# Side-chain changes in a nanobody against a Mangrovicoccus gene transfer agent family protein

Target, a gene transfer agent family protein from Mangrovicoccus: MLGVLLKTLDGAEEYRLRFTTNAMVAFEEETGTTVLSVVKVFDKGNEAEIRFATVRMLAWACLLDGRPGITQVEAGEVIDACGGVARVMPAIGEAIRAAFPEEPGGKTRGNGRRAGKKPASTGAA

Starting nanobody, numbered sequentially along the chain: QVQLVESGGGLVQAGGSLRLSCAASRSISSIQIMGWYRQAPGKQRELVADILSDGSTNYADSVKGRFTIARDNAKNTAYLQMNSLKPEDTAVYYCNANRKFSIRPPLWGQGTQVTVSS

Predicted complex (target, then binder):
């Protein structure tokens, strides 16, 4: 099973988040901005530059594979049911990282990077 | 680098109590969520409880009414008070922290063993 599972706080529903190629295209068509520019803003973590509209749009795009036809308003309702932006953002982050499996560490060269020490992704910092 | 440091684990009799602490090794003003997960041998890691910077909490059904999570924002420390412990609570407990509005992976502690004897 591909994607990141996101559960509602009451445990009644699960949603699958996947940042597929089609999700990226949908995101770019709706926002007029590139995925990578948004990723850079979120990677910096400067909350003054982060817009809730962008977070909802990312959630919407990630939900499309499992829920075709979901609206942006419905994606906002999913965020709320799952505990709000604060609790949903880590799952969105995991879905984005899965779509861009590059390792930011790895200084220095060596181009062909050995698999990182541990693939326990969400557990390693 | 910032690390999470857990303390408070150990061996305790069934019905007893333990209090776990998780502190960032340096102050982090941007921690949004702190929480506790546990993993017993042969089982998947599961959420036990988490707490947001605004104080709102979430608990696994298996621990509601017995465990209480609290947070001291000035110290960037989370506490897990575990009362009425059962042998089923035996696990390695991991602290977890997520920064505000970040897509970077969460911070994890190394884990502390909690063992509840009959």
């Amino acid at each position: 099973m591909l994607g990141v599972l996101l559960k509602t706080l009451d445990g009644a529903e699960e949603y699958r988040l996947r940042f597929t190629t089609n999700a990226m295209v949908a995101f770019e068509e709706e926002t007029g901005t590139t995925v990578l520019s948004v990723v850079k803003v979120f990677d910096k973590g400067n909350e003054a530059e982060i817009r809730f509209a962008t977070v909802r749009m990312l959630a919407w795009a990630c939900l499309l594979d499992g829920r075709p036809g979901i609206t942006q308003v419905e994606a906002g309702e999913v965020i709320d049911a799952c505990g709000g932006v604060a609790r949903v953002m880590p799952a969105i982050g995991e879905a984005i990282r899965a779509a861009f499996p590059e390792e930011p560490g790895g200084k220095t060269r060596g181009n062909g990077r050995r698999a990182g020490k541990k693939p326990a992704s969400t557990g390693a910092a | 680098q910032v690390q999470l440091v857990e303390s408070g684990g150990g061996l305790v009799q069934a019905g007893g109590s333990l209090r776990l602490s998780c502190a960032a090794s340096r102050s982090i003003s941007s921690i949004q969520i702190m929480g506790w997960y546990r993993q017993a041998p042969g089982k998947q890691r599961e959420l036990v409880a988490d707490i947001l910077s605004d104080g709102s909490t979430n608990y696994a059904d298996s621990v509601k009414g017995r465990f209480t999570i609290a947070r001291d924002n000035a110290k960037n420390t989370a506490y897990l008070q575990m009362n009425s412990l059962k042998p089923e609570d035996t696990a390695v407990y991991y602290c977890n922290a997520n920064r505000k509005f970040s897509i970077r992976p969460p911070l994890w502690g190394q884990g502390t063993q909690v063992t509840v004897s009959s």

All structures and outcomes described here were computed rather than measured.

Variant 1. With S56->T in CDR2 and F101->I in CDR3, predicted binding was far weaker than that of the starting design, which remained the working design. S56 had only grazed target R87, whereas F101 had packed against target E47, I50, F52 and V85. Isoleucine may have covered this largely nonpolar patch poorly, but no reliable pose emerged and neither change was isolated.

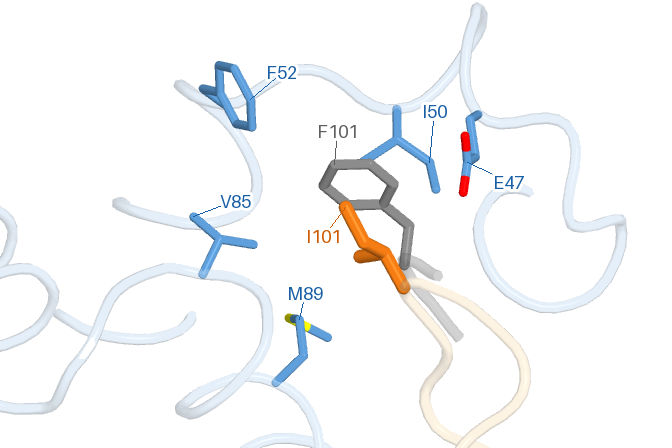
F101->I beside target E47, I50, F52 and V85, with the old side chain gray, the new one orange and target residues blue. The close-ups each come from a single predicted structure, whose polar contacts are dashed; only those that persist from model to model count as bonds in the text.

Variant 2. Under Q32->D in CDR1 and I103->N and P105->R in CDR3, the modelled interface became much weaker. Q32 had rested on target A86, P105 on target R97, and I103 on target V39, F42, D43, G93 and I96. Lost nonpolar packing or an arginine next to R97 could have been costly, though the complex was too uncertain to tell.

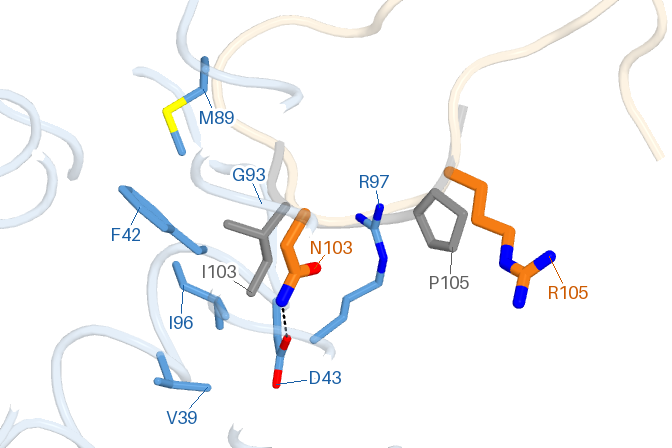
I103->N and P105->R near target V39, F42, D43, I96 and R97.

Variant 3. The S56->R, P105->N variant was predicted to bind far less tightly than the working design, and its placement was unresolved. The first change put a positive charge near target R87, and the second removed the ring that had lain against target R97. Either might have contributed.

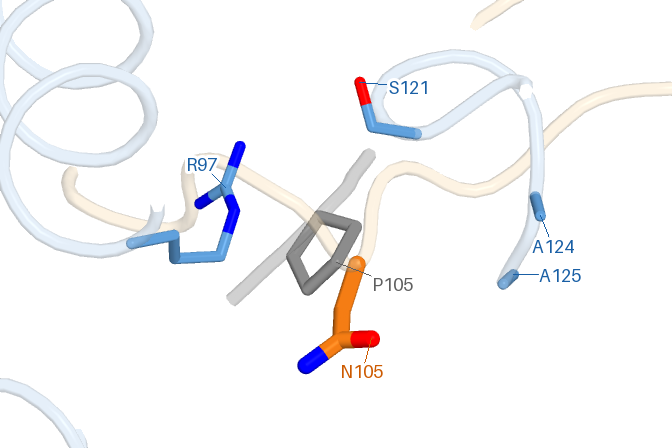
P105->N, overlaid on the earlier pose, near target R97.

Variant 4. Taken together, L52->K and S56->R in CDR2 and R104->Q in CDR3 appeared to disfavor predicted binding. Leucine's packing on target A86 and R87 gave way to a marginal contact with target G83, and R56 found no stable partner. Q104 hydrogen-bonded to target D43 but could not retain arginine's salt bridge. The pose shifted, and new contacts, including a hydrogen bond from binder Y37 to target R87, evidently did not compensate.

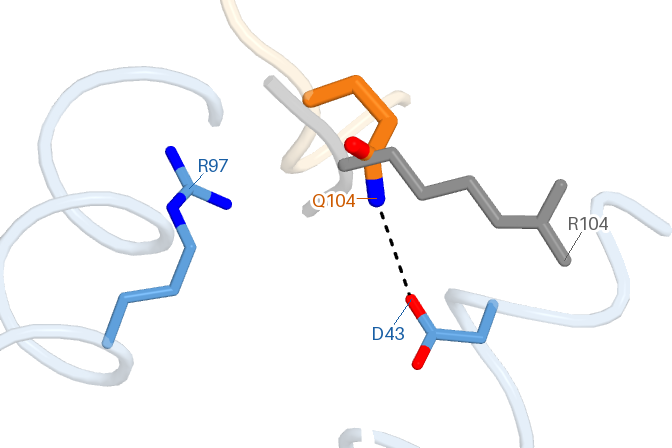
R104->Q with target D43 and R97.

Variant 5. The variant with S102->M and P106->H, both in CDR3, looked like a much worse binder in the prediction. S102 had only brushed target F42 and M89, and P106 had made no persistent contact. With no dependable new pose, the contacts did not explain the loss.

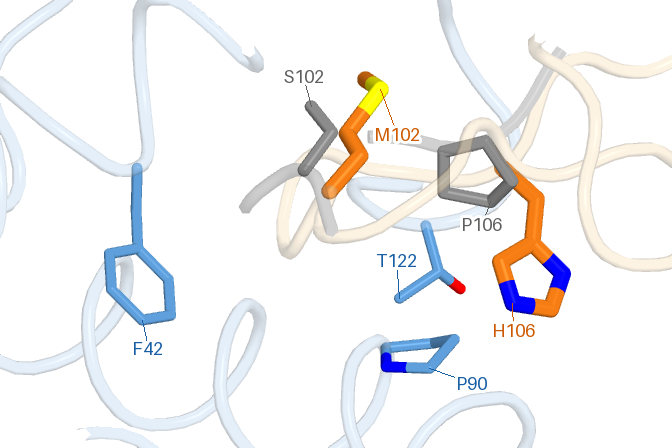
S102->M and P106->H, overlaid on the earlier pose, near target F42 and P90.

Variant 6. For N98->H and I103->T in CDR3, computed binding was stronger, and this became the working design. Histidine packed on target P90 as asparagine had. Threonine packed less widely than isoleucine but kept target F42 and G93 and the backbone hydrogen bond to target R97, while adding backbone and side-chain hydrogen bonds to target D43. The pose shifted, and binder R104 lost its bond to the D43 backbone. Threonine's methyl and hydroxyl plausibly suited this mixed surface, although the gain belonged to the pair.

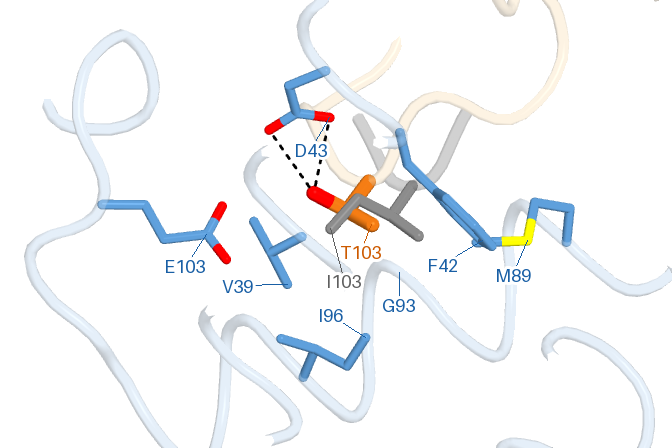
I103->T among target V39, F42, D43, G93 and I96.

Variant 7. Under K100->R in CDR3, the predicted interface became neither stronger nor weaker, and the change was not kept. Arginine preserved lysine's salt bridge to target E47, suggesting that either positive side chain served. As the pose moved, R100 gained packing on target A86 and binder H98 on target M89, while binder T103 left target G93.

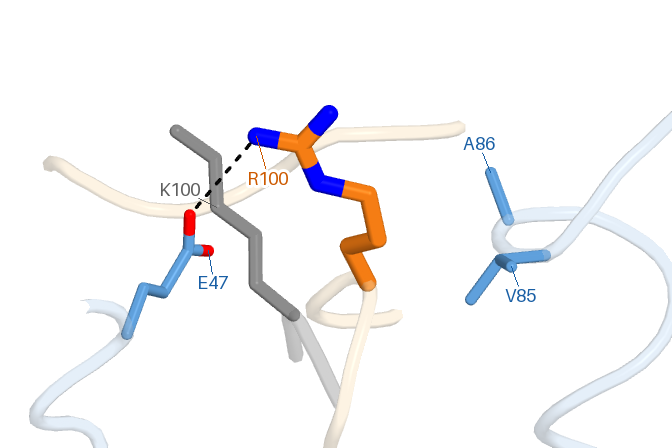
K100->R beside target E47, V85 and A86.

Variant 8. The P105->D variant was modelled as binding less tightly than the working design. Aspartate replaced proline's packing on target R97 with a salt bridge, the pose shifted, and binder T103 lost contact with target G93. Proline's ring, or its restraint of the loop, was probably worth more than the charge pair.

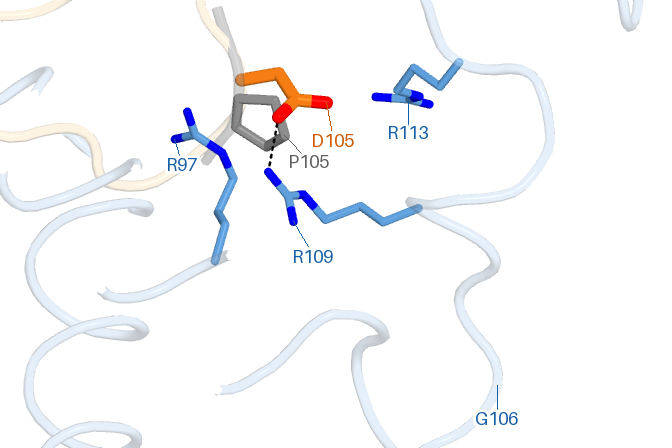
P105->D near target R97 and R109.

Variant 9. Together, D50->Y in CDR2 and R104->I appeared to disfavor predicted binding strongly, leaving no credible pose. Binder D50 had formed a salt bridge with target R87, while R104 had packed on target D43 and bonded through its backbone to target R97. Both changes removed a charge facing an opposite one, and their effects could not be separated.

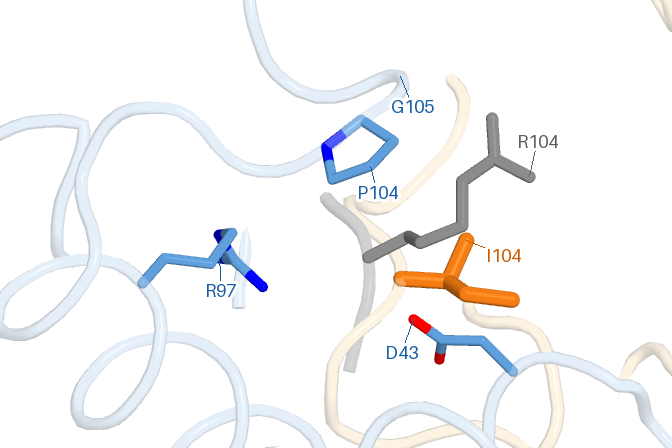
R104->I, overlaid on the earlier pose, near target D43 and R97.

Variant 10. The F101->G variant looked like a far worse binder in the model. The phenyl ring had packed on target I50, F52, V55 and V85, whereas glycine, in a shifted pose, only skimmed target F42, I50 and M89. This single change suggested that the patch needed a large hydrophobic side chain.

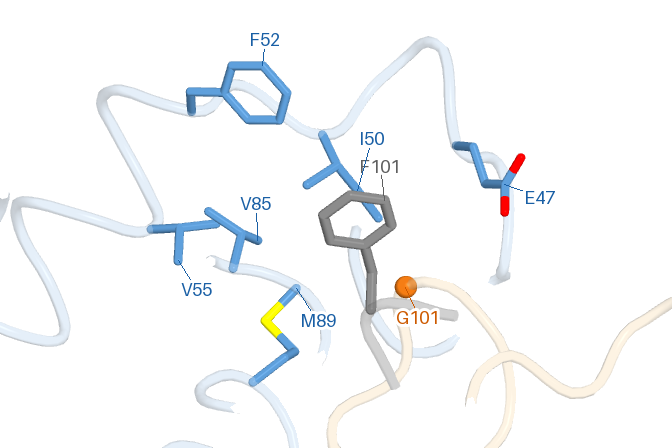
F101->G facing target I50, F52, V55 and V85.

Variant 11. With S102->W, predicted binding was much weaker than that of the working design. Serine had hydrogen-bonded to target D43. Tryptophan instead packed on target F42, M89, G93 and I96, with a backbone hydrogen bond to target R97. However, binder F101 lost target F52 and V85, and binder T103 lost its backbone bond to D43. The bulky ring seemingly gained its contacts by displacing more valuable ones.

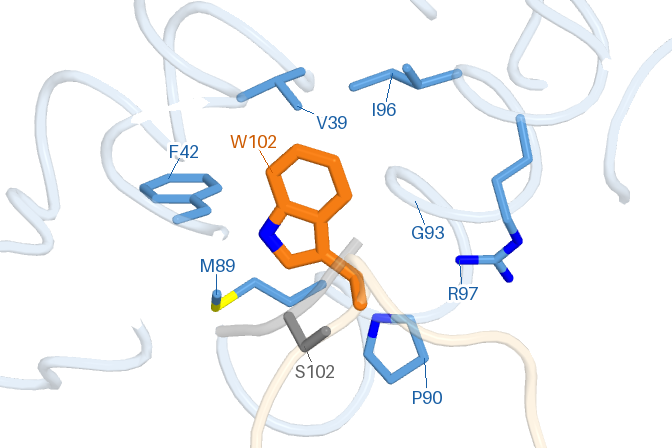
S102->W among target F42, M89, G93, I96 and R97.

Variant 12. Under I33->P in CDR1, the computed interface became stronger, and the change was carried forward. Isoleucine had by then only grazed target A86, R87 and P90, whereas proline packed on P90. In the adjusted pose, binder S56 gained a backbone hydrogen bond to target R87, and binder R99 bonded to the backbone of target D43. The compact ring may have seated the loops better against the target helices.

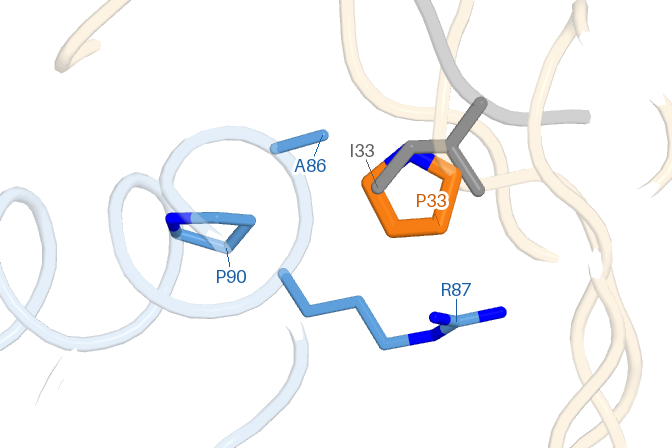
I33->P beside target A86, R87 and P90.

Variant 13. The D50->S variant was predicted to bind far less tightly than the working design and had no reliable pose. Aspartate had both packed against target R87 and formed a salt bridge with it. Serine is polar but shorter and uncharged, so the result pointed to the charge pair as an anchor.

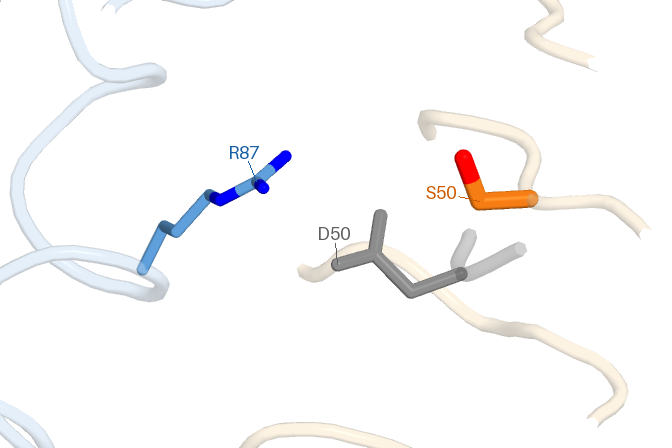
D50->S with target R87.

Variant 14. In combination, D50->I and S102->E appeared highly unfavorable to predicted binding, and the binder could not be placed with confidence. Isoleucine could not pair with target R87, and glutamate brought a negative charge to a position bordering target D43. Losing binder D50 alone had already been very costly, so glutamate's share was unknown.

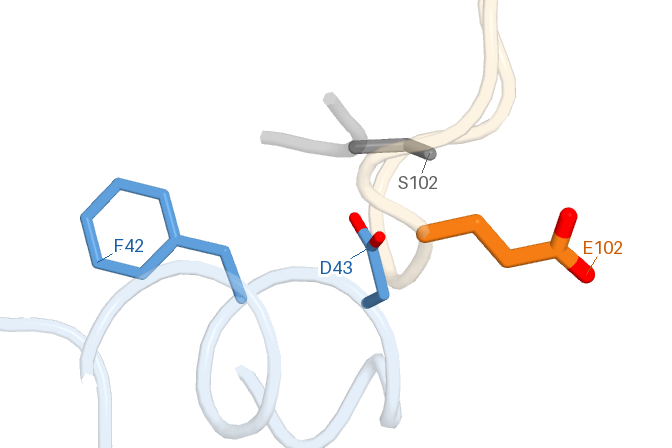
S102->E, overlaid on the earlier pose, near target F42 and D43.

Variant 15. The Q32->L, P33->F variant looked like a much poorer binder in the prediction. Leucine packed on target A86 as glutamine had, while phenylalanine lay on target R87 instead of P90. The pose shifted, and despite new contacts from binder H98 and F101, hydrogen bonds from binder R99 to target D43 and from binder R104 to target R97 disappeared. Added bulk in CDR1 may have pushed CDR3 out of position.

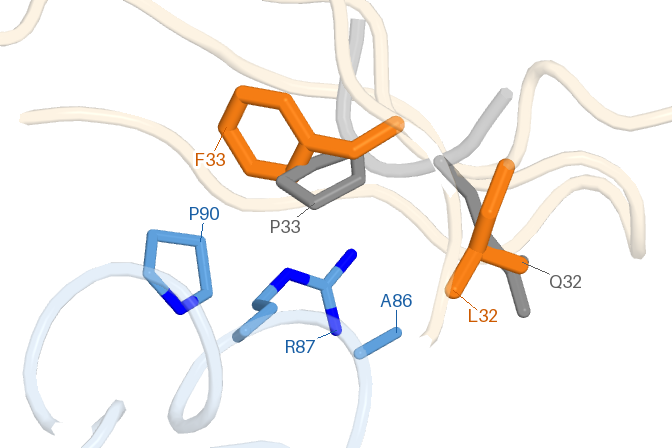
Q32->L and P33->F beside target A86, R87 and P90.

Variant 16. For Q32->S, K100->R and P106->S, computed binding was far stronger, and all three entered the working design. S32 loosened the contact with target A86, R100 kept the salt bridge to target E47, and S106 brushed target P90 where proline had brushed R97. Binder F101 gained packing on A86, while binder P33 lost its packing on P90. These modest differences did not account for so large a gain. K100->R alone had been neutral in an earlier design, but neither serine was tested separately.

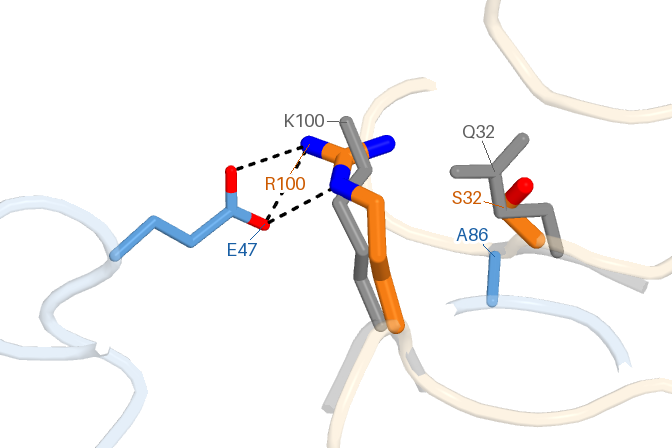
Q32->S and K100->R with target A86 and E47.

Variant 17. Under S106->L, the modelled interface became far weaker. Serine had scarcely reached target P90, and leucine made no lasting contact. The pose nevertheless shifted, costing binder F101 its packing on target A86 and binder R104 its backbone bond to target R97. The effect was probably indirect, through the shape of CDR3.

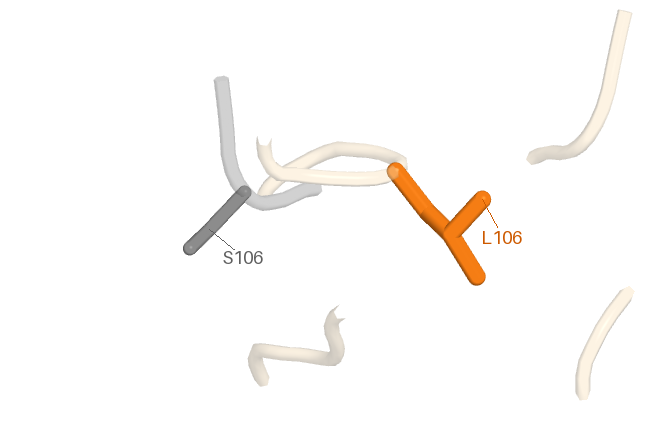
S106->L, with the old binder overlaid on the new pose and no target residue close enough to draw.

Variant 18. The D50->L, F101->S variant was predicted to bind much less tightly than the working design and yielded no trustworthy pose. It removed both the salt bridge to target R87 and the ring covering target E47, I50, F52, V85 and A86, consistent with the earlier single changes at these positions.

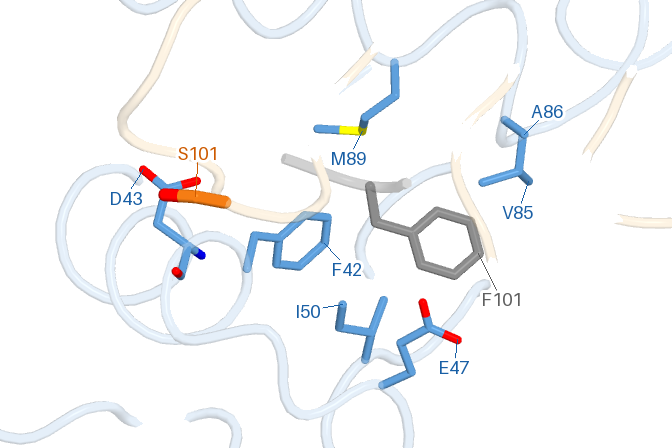
F101->S, overlaid on the earlier pose, near target E47, I50, V85 and A86.

Variant 16 was the best design overall, with a confidently modelled interface and far stronger predicted binding than the start. It carried Q32->S, I33->P, N98->H, K100->R, I103->T and P106->S.

Final nanobody: QVQLVESGGGLVQAGGSLRLSCAASRSISSISPMGWYRQAPGKQRELVADILSDGSTNYADSVKGRFTIARDNAKNTAYLQMNSLKPEDTAVYYCNAHRRFSTRPSLWGQGTQVTVSS

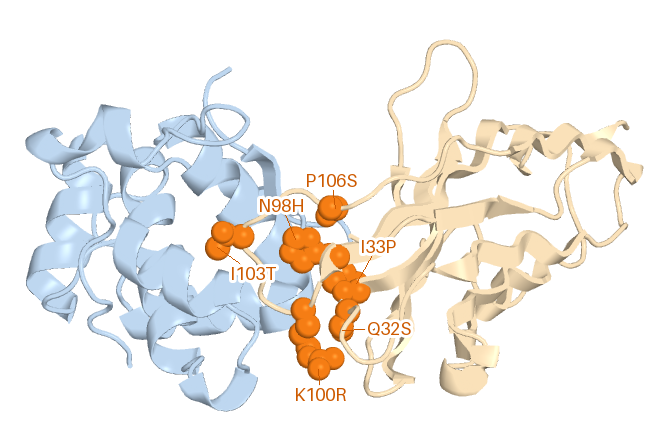
The whole final complex, with the target pale blue, the binder pale orange and the side chains that differ from the start as orange spheres.

Against this target, the predictions favored two anchors in the binder: an aspartate at 50 to pair with target R87, and a phenylalanine at 101 to cover target I50, F52 and V85. Around them, they favored a positive side chain at 100 for target E47, small polar residues at 102 and 103 and an arginine at 104 for target D43, and a proline at 105 against target R97. Histidine at 98 on target P90, proline at 33 and serines at 32 and 106 completed the best combination, though of these only the proline was introduced alone. The predictions disfavored removing either anchor, placing tryptophan at 102 or leucine at 106, and enlarging 32 and 33 together. Extra packing or a new salt bridge did not help when it disturbed the existing CDR3 contacts.